The target was the heat shock protein transcriptional repressor HspR from Aeromicrobium, with the sequence: MSENPFVPPGPEAKVFVISVAAELSGLHPQTLRTYDRLGLVEPGRTGGGGRRYSLADIEMLRRIADLTAEGLGLEGVKRVIDLEHRVAALTLRVSELENELVTAHQALGTVPNLPVRASAAHVTLYRRR

The starting binder was a nanobody, numbered sequentially along its chain: QVQLQESGGGLVQAGGSLRLSCAASGSINSFYLMGWYRQAPGKQRELVAHSLKGGLTDYADSVKGRFTISRDNAKNTVYLQMNSLKPEDTAVYYCNALRIGGGRGFLDYWGQGTQVTVSS

Computed backbone of the complex, before any changes:
């Protein structure tokens, strides 16, 4: 009976012990503990107090490792990650607003007089293709 | 596209052994991690074991000492040797693999599952 179908753990599911998370991120376990203490990447805890990381946590750890390899200190890393999140949120918001403009234009039933294009949702400051 | 296929499940008496296999359609050396999860009727899925490319393994507390995960690169297969089976090990077992995606994220792959039933 399929009353409880299998749902794979999502990217936020806290399943990985610190040794596995360290291996997958390329960082030393002590570095992961330091990042937890500093609030940079916070794992979940078991009843025994053991740390558990999600796949999303590990992807963030890998991003942090890349940034530190480029010469950033931890405050710089925090700043870059914050800015990346803000860019992503603004990009999504721009896309939503462009869709709303198209819908509003169609509802008015008039010749378009709004200079809106779908591609304008891309962040133009920095492009990687 | 990578495909994972589990096999080796079946009915076994308590105290017995089974070996599950997970065959990949490509080289298993490309995966950072392969592992097994299980789900019993009416229960949440749970991690059973991970095997990392570098040789690190990890096991759920409930299976430590009884289950062993291993790899055979020549056959592109990961195994779960299950000894001293208990009725509470009854579940569908799912194979899992992770590799790096193009955007520095992980790509995960899942098999369709194989039933293990342990009778008392």
């Amino acid at each position: 009976m399929s009353e409880n179908p299998f749902v794979p753990p999502g990217p936020e599911a806290k399943v990985f012990v610190i040794s596995v998370a360290a291996e997958l991120s390329g960082l030393h376990p002590q570095t992961l503990r330091t990042y937890d203490r500093l609030g940079l990447v916070e794992p979940g805890r078991t009843g025994g107090g053991g740390r558990r990381y999600s796949l999303a946590d590990i992807e963030m750890l890998r991003r942090i490792a890349d940034l530190t390899a480029e010469g950033l200190g931890l405050e710089g890393v925090k700043r870059v990650i914050d800015l990346e999140h803000r860019v992503a949120a603004l990009t999504l918001r721009v896309s939503e607003l462009e869709n709303e403009l198209v819908t509003a234009h169609q509802a008015l039933g008039t010749v378009p007089n709004l200079p809106v294009r779908a591609s304008a949702a891309h962040v133009t400051l920095y492009r990687r293709r | 596209q990578v495909q994972l296929q589990e096999s080796g499940g079946g009915l076994v008496q308590a105290g017995g052994s089974l070996r599950l296999s997970c065959a990949a359609s490509g080289s298993i050396n490309s995966f950072y991690l392969m592992g097994w999860y299980r789900q019993a009727p009416g229960k949440q899925r749970e991690l059973v074991a991970h095997s990392l490319k570098g040789g690190l393994t990890d096991y759920a507390d409930s299976v430590k000492g009884r289950f062993t995960i291993s790899r055979d690169n020549a056959k592109n297969t990961v195994y779960l040797q299950m000894n001293s089976l208990k009725p509470e090990d009854t579940a569908v077992y799912y194979c899992n693999a992770l590799r790096i995606g193009g955007g520095r994220g992980f790509l995960d792959y899942w098999g369709q599952g194989t039933q293990v039933t342990v009778s008392s």

All structures and binding outcomes described here were computed, not measured.

The first design carried L33->Y/L56->K and was predicted to bind far less readily than the starting nanobody, which served as the initial baseline. Binder L33 in CDR1 had rested against target F16 and L24, and binder L56 in CDR2 against target S19 and V20. The variant could not be placed reliably on the target, so its new contacts were unknown. Leucine may have fitted these largely nonpolar surfaces better, but the mutations could not be judged separately.

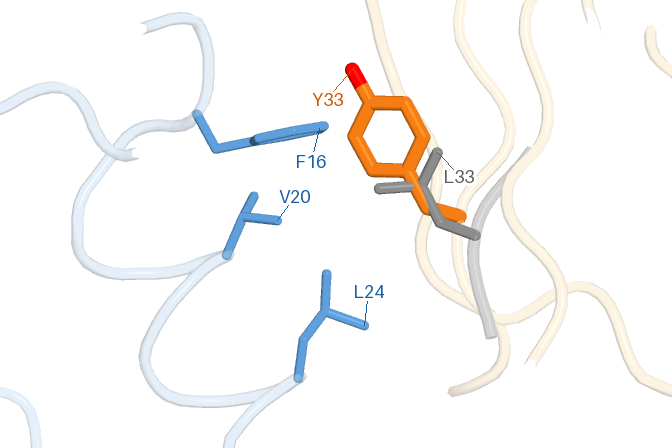
Binder L33->Y is shown with the old side chain in gray, the new one in orange, and target F16, V20 and L24 in blue. Here and below, any dashes link polar atoms that lie close in one sampled model; the description keeps to bonds found in a majority of the models.

The CDR3 mutations L98->I/F106->Y were expected to weaken the complex. Binder L98 had touched target F16 and L55, whereas isoleucine reached only F16. Binder F106 had lain against target L55, I58, E59 and R62, with a backbone hydrogen bond to E59; tyrosine retained only the packing against L55 and E59. Binder L52 also lost contact with target L24. Even a shifted branch and an added hydroxyl were apparently enough, together, to disturb the fit.

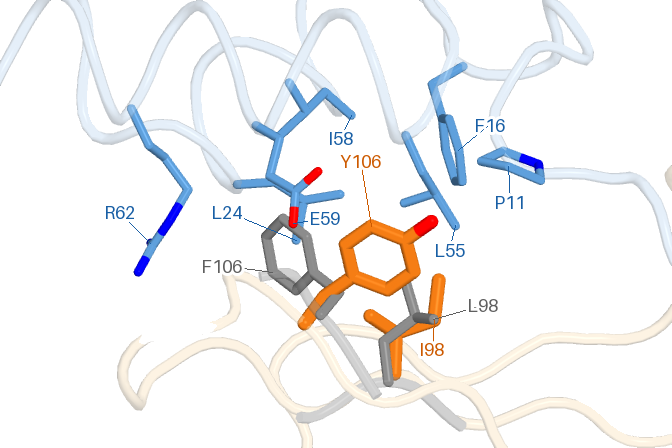
Binder L98->I/F106->Y is shown with target F16, L24, L55, I58, E59 and R62.

If tested, L33->F/G105->N would be expected to fall far behind the baseline. Binder G105 in CDR3 had only grazed target E59, and no dependable binding geometry emerged for the variant. As in the first design, an aromatic ring replaced the leucine beside target F16 and L24, which cast suspicion on extra bulk at binder position 33.

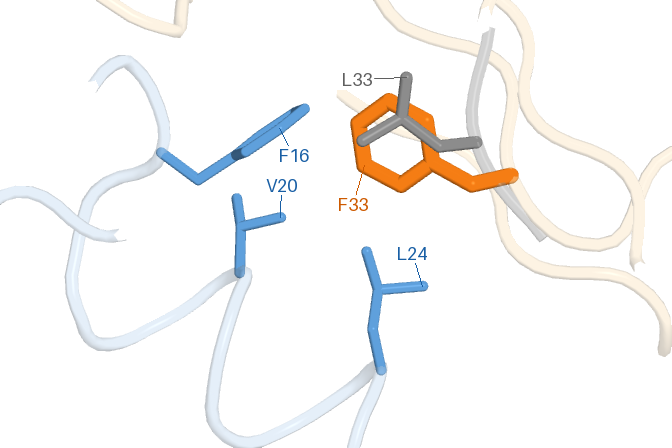
Binder L33->F is shown with target F16, V20 and L24.

Compared with the baseline, G54->S/G105->K was predicted to bind more tightly. Each glycine had scarcely reached a target glutamate. In CDR2, the new S54 formed side-chain and backbone hydrogen bonds with target E23, while in CDR3, K105 lay against target E59 and made a salt bridge with it. Binder F106 also gained contact with target L24, although binder R104 came close to the like charge of target R62. A hydroxyl and an amino group are both good partners for a carboxylate, so either mutation could have supplied the gain. This design became the baseline.

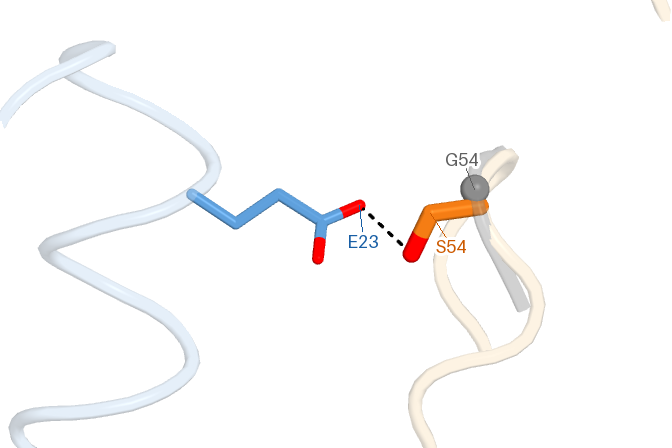
Binder G54->S is shown with target E23.

With L52->H/F106->H, the nanobody was predicted to bind far less readily. Binder L52 in CDR2 had covered target V20, E23 and L24, while binder F106 spanned target L24 and the helical surface from L55 to R62. The variant had no reliable docked structure. Placing polar histidines at these packed positions probably sacrificed hydrophobic contact.

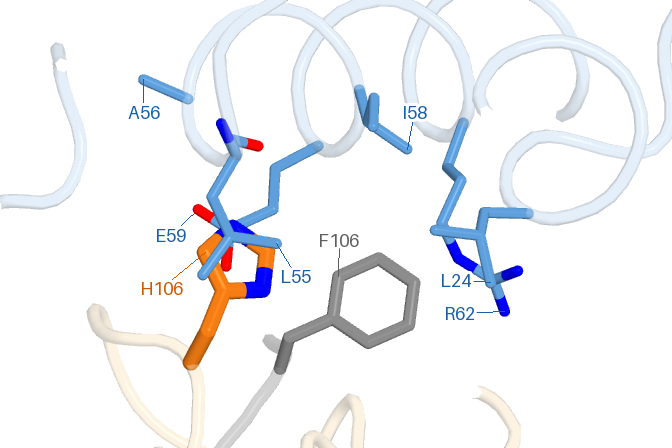
Binder F106->H is overlaid on the earlier design's pose beside target L24, L55, I58, E59 and R62.

The CDR3 pair I100->L/K105->R was expected to leave the strength of the complex about the same. Leucine settled against target R62, which isoleucine had only brushed in the baseline. Arginine stayed against target E59 but lacked the salt bridge made by lysine. Either the changes offset each other or neither mattered much, and the baseline was kept.

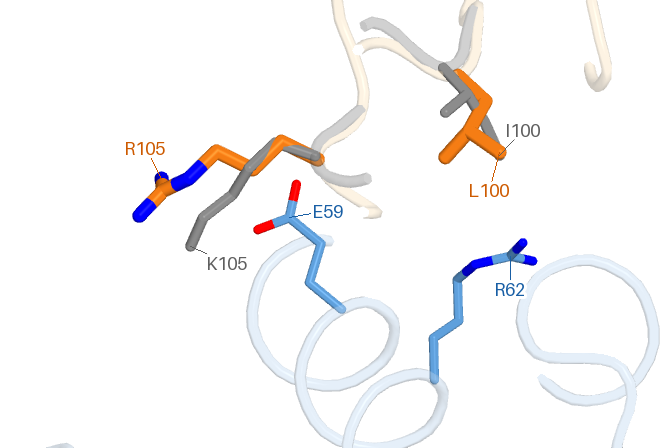
Binder I100->L/K105->R is shown with target E59 and R62.

A design bearing K53->H/F106->Q was predicted to trail the baseline by a wide margin. Binder K53 in CDR2 had made only glancing contact with target E23, whereas the ring of binder F106 had been extensively packed. Loss of that ring was the likelier cause, although no trustworthy structure was available to confirm it.

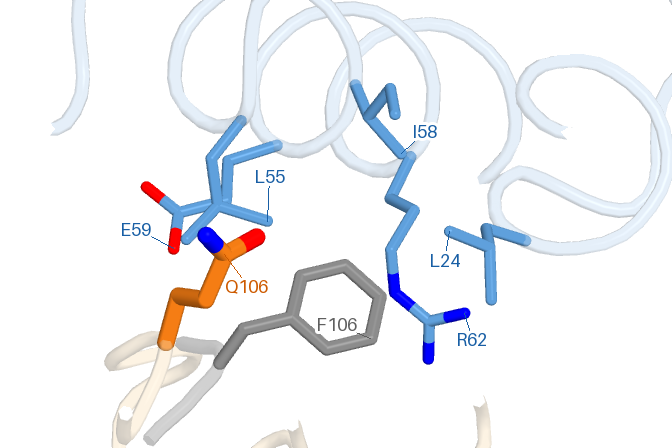
Binder F106->Q is overlaid on the earlier design's pose beside target L24, L55, I58, E59 and R62.

Against the baseline, D58->G/I100->L gave much weaker computed binding. Binder D58 in CDR2 had leaned on target V17, and the variant's own contacts could not be established. Because I100->L had been tolerated in an earlier pairing, the result pointed toward glycine, which removed a side chain and may have loosened the backbone.

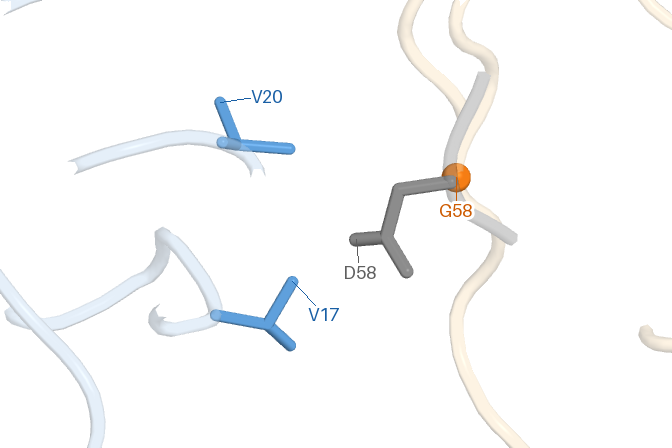
Binder D58->G is shown with target V17 and V20.

Carrying Y32->W/L52->Q, the binder was modelled as engaging the target far less readily. Binder Y32 in CDR1 had shared target L24 with binder L52, but the variant found no convincing position on the target. A polar replacement at position 52 was again a plausible cause, though the larger tryptophan could also have contributed.

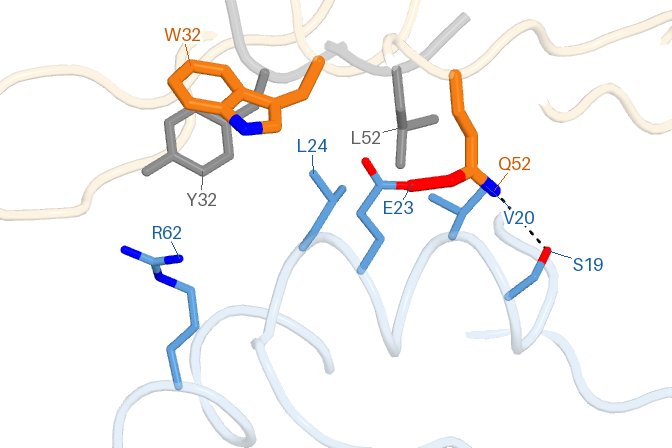
Binder Y32->W/L52->Q is shown with target V20, E23, L24 and R62.

The CDR2 mutations L52->D/D58->Y were expected to weaken the complex greatly. The bound arrangement was uncertain, but in the old geometry aspartate would have brought a negative charge beside target E23 and the nonpolar V20 and L24. Tyrosine might also have crowded target V17.

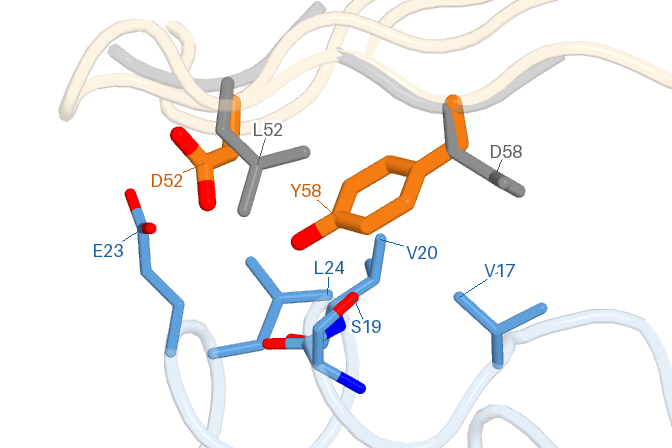
Binder L52->D/D58->Y is overlaid on the earlier design's pose beside target V17, V20, E23 and L24.

In a test, the CDR1 pair S30->I/Y32->N would be expected to come out ahead of the baseline. Binder position 30 had no lasting contact with the target before or after, and asparagine only skimmed target L24, against which tyrosine had packed. Elsewhere, binder framework residue R45 recovered a hydrogen bond to the backbone of target V7, seen earlier in the starting design. The local contacts did not explain the gain. Both mutations were carried into the new baseline.

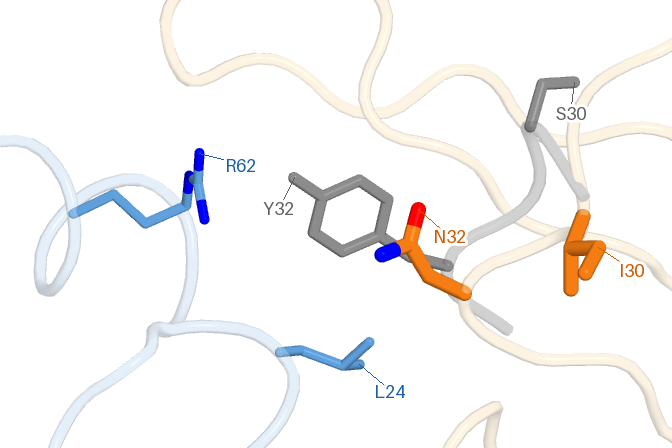
Binder S30->I/Y32->N is shown with target L24 and R62.

Relative to this baseline, L52->F/S54->K was predicted to bind much more weakly. Binder L52 had been touching target V20 and E23, and binder S54 had been hydrogen bonded to E23. No credible complex was obtained for the variant. Although phenylalanine was hydrophobic and lysine complemented the glutamate in charge, one or both may have been too large for this site.

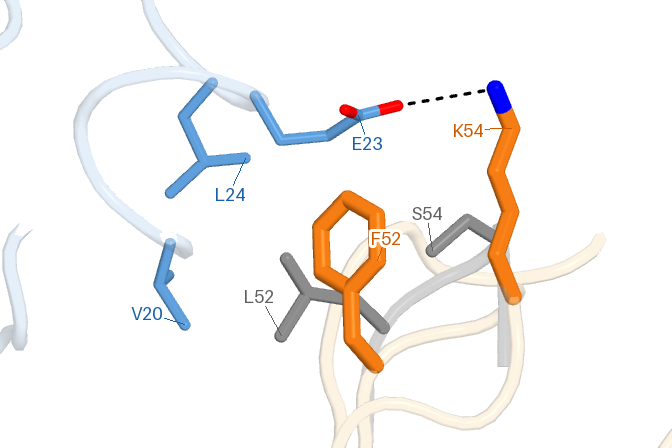
Binder L52->F/S54->K is shown with target V20, E23 and L24.

With L56->R/D58->N, the nanobody was predicted to bind about as before. Arginine kept the contact with target S19, gave up V20 and formed a salt bridge with E23, apparently trading nonpolar packing for charge pairing. Asparagine met target V17 as aspartate had, suggesting that binder position 58 did not need a charge. Neither mutation was retained.

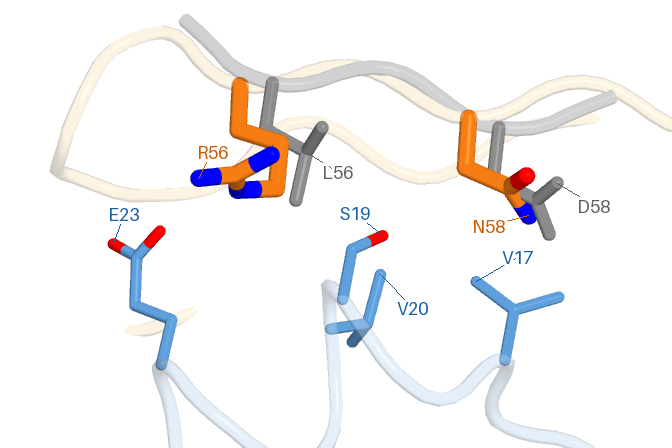
Binder L56->R/D58->N is shown with target V17, S19, V20 and E23.

The combination K53->H/R104->H was expected to leave binding essentially unchanged. Binder position 53 remained at the fringe of target E23. In CDR3, H104 preserved contact with target R62 and added R63, but lost the arginine's salt bridge to D66. The baseline stood, and the tolerance of K53->H here strengthened the case that F106->Q had caused the earlier loss.

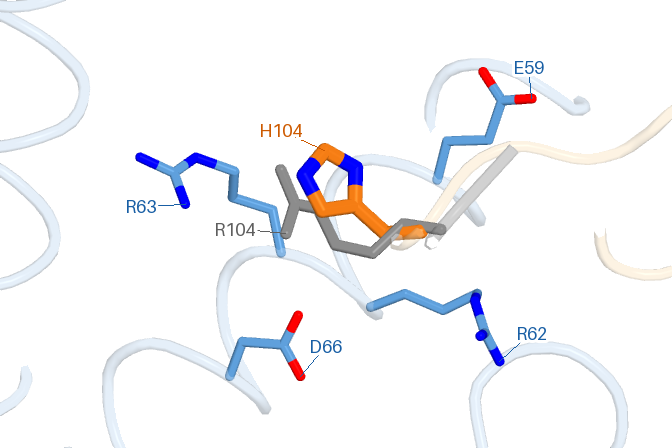
Binder R104->H is shown with target R62, R63 and D66.

If made, D58->L/L98->R would be expected to lag far behind the baseline. Binder D58 had contacted target V17, and binder L98 target L55; the replacements could not be located with confidence. Burying arginine beside a target leucine would probably have been costly, although the loss of a small polar residue at position 58 may also have mattered.

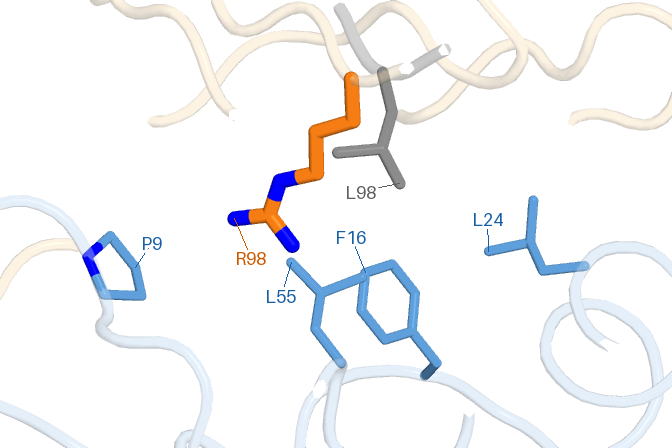
Binder L98->R is shown with target P9, F16, L24 and L55.

Set against the baseline, L33->Y/L56->R showed weaker predicted binding. Tyrosine held on to target F16 but exchanged L24 for V20, and arginine touched target S19 without reaching V20 or bridging to E23. Binder H50 shifted from target F16 to V20, binder D58 left target V17, and binder R45 lost its hydrogen bond to target V7, although binder Y37 gained target F6. Since L56->R had been tolerated in another pairing, the ring at position 33 was the more likely source of this rearrangement.

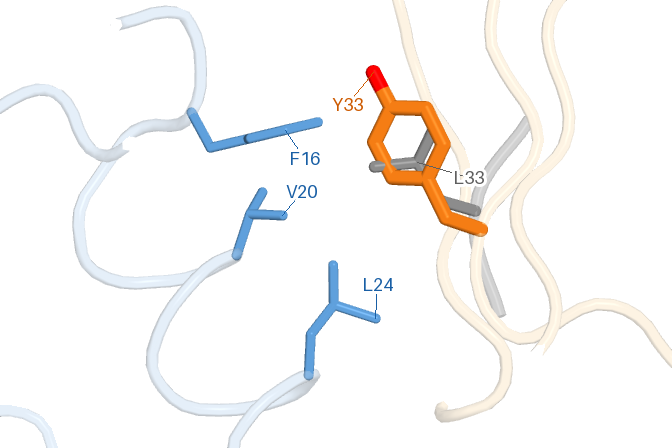
Binder L33->Y is shown with target F16, V20 and L24.

Bearing H50->V/L98->W, the binder was predicted to associate less readily with the target. Binder H50 in CDR2 had pressed against target F16, whereas the shorter valine hardly reached F16 or V20. Tryptophan maintained the contact with target L55. Binder L47 and L52 picked up target V15 and L24, respectively, but binder Q39 lost target F6. Poorer coverage of these target phenylalanines may have outweighed the gains.

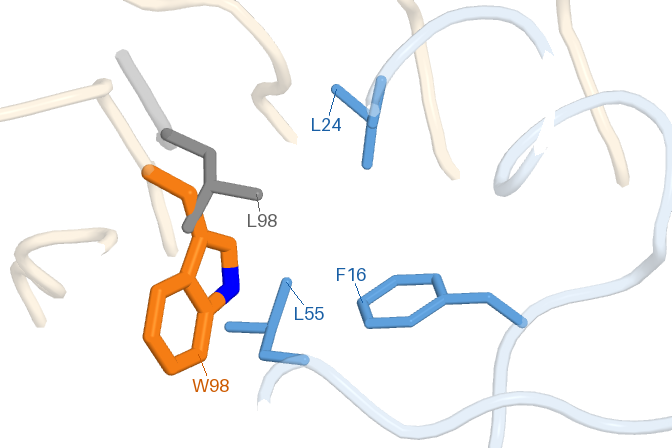
Binder L98->W is shown with target F16, L24 and L55.

The CDR3 mutations R99->L/R104->G were expected to leave the complex about as stable as before. Neither residue at binder position 99 engaged the target consistently. Glycine at 104 gave up the packing against target R62 and the salt bridge to D66, leaving only faint contact with E59 and R62. That bridge again appeared dispensable, and the mutations were not adopted.

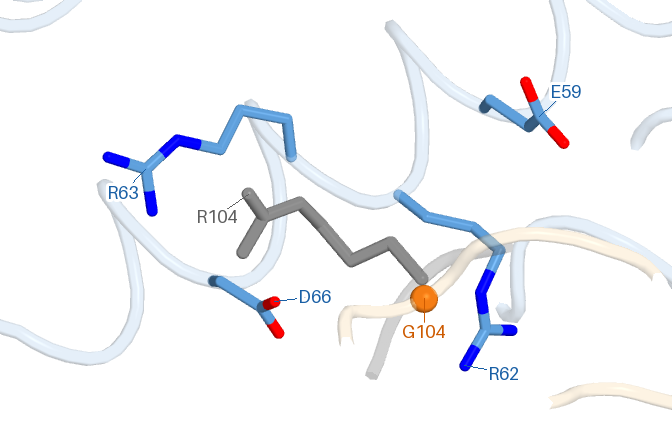
Binder R104->G is shown with target E59, R62, R63 and D66.

The best design overall combined S30->I/Y32->N/G54->S/G105->K. It was predicted to bind far better than the starting nanobody, and its interface was modelled with moderate confidence. Its sequence was: QVQLQESGGGLVQAGGSLRLSCAASGSINIFNLMGWYRQAPGKQRELVAHSLKSGLTDYADSVKGRFTISRDNAKNTVYLQMNSLKPEDTAVYYCNALRIGGGRKFLDYWGQGTQVTVSS

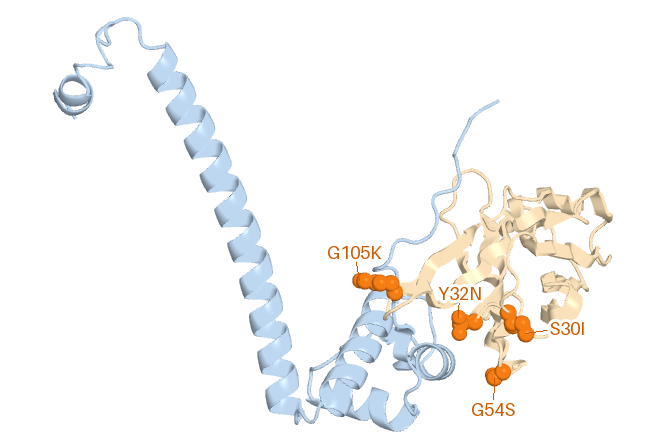
The whole final complex is shown with the target in pale blue, the binder in pale orange, and the side chains that differ from the start as orange spheres.

Taken together, the predictions favored a closely fitted hydrophobic center with polar partners for the target's glutamates. On the binder, this meant phenylalanine at 106 against target L24 and the L55 to R62 surface, leucine at 33 against F16 and L24, leucine at 52 against V20 and E23, leucine at 98 against L55, and histidine at 50 against F16. Binder framework residues Y37, Q39, R45, Y94 and W110 held the target loop from F6 to P9, although none was varied. Around this center, the favored binder had serine at 54 for target E23, lysine at 105 for target E59, with arginine tolerated, and aspartate or asparagine at 58 beside target V17. Binder I30 and N32 were favored as a pair for reasons that remained unclear, while positions 53, 56, 99, 100 and 104 accepted at least some change.

Because every design changed two residues, these preferences remained inferences. Within that limit, the predictions argued against aromatic rings at binder position 33, polar or bulkier residues at 52, more polar replacements for F106, a charge or altered shape at 98, and glycine or large hydrophobic residues at 58.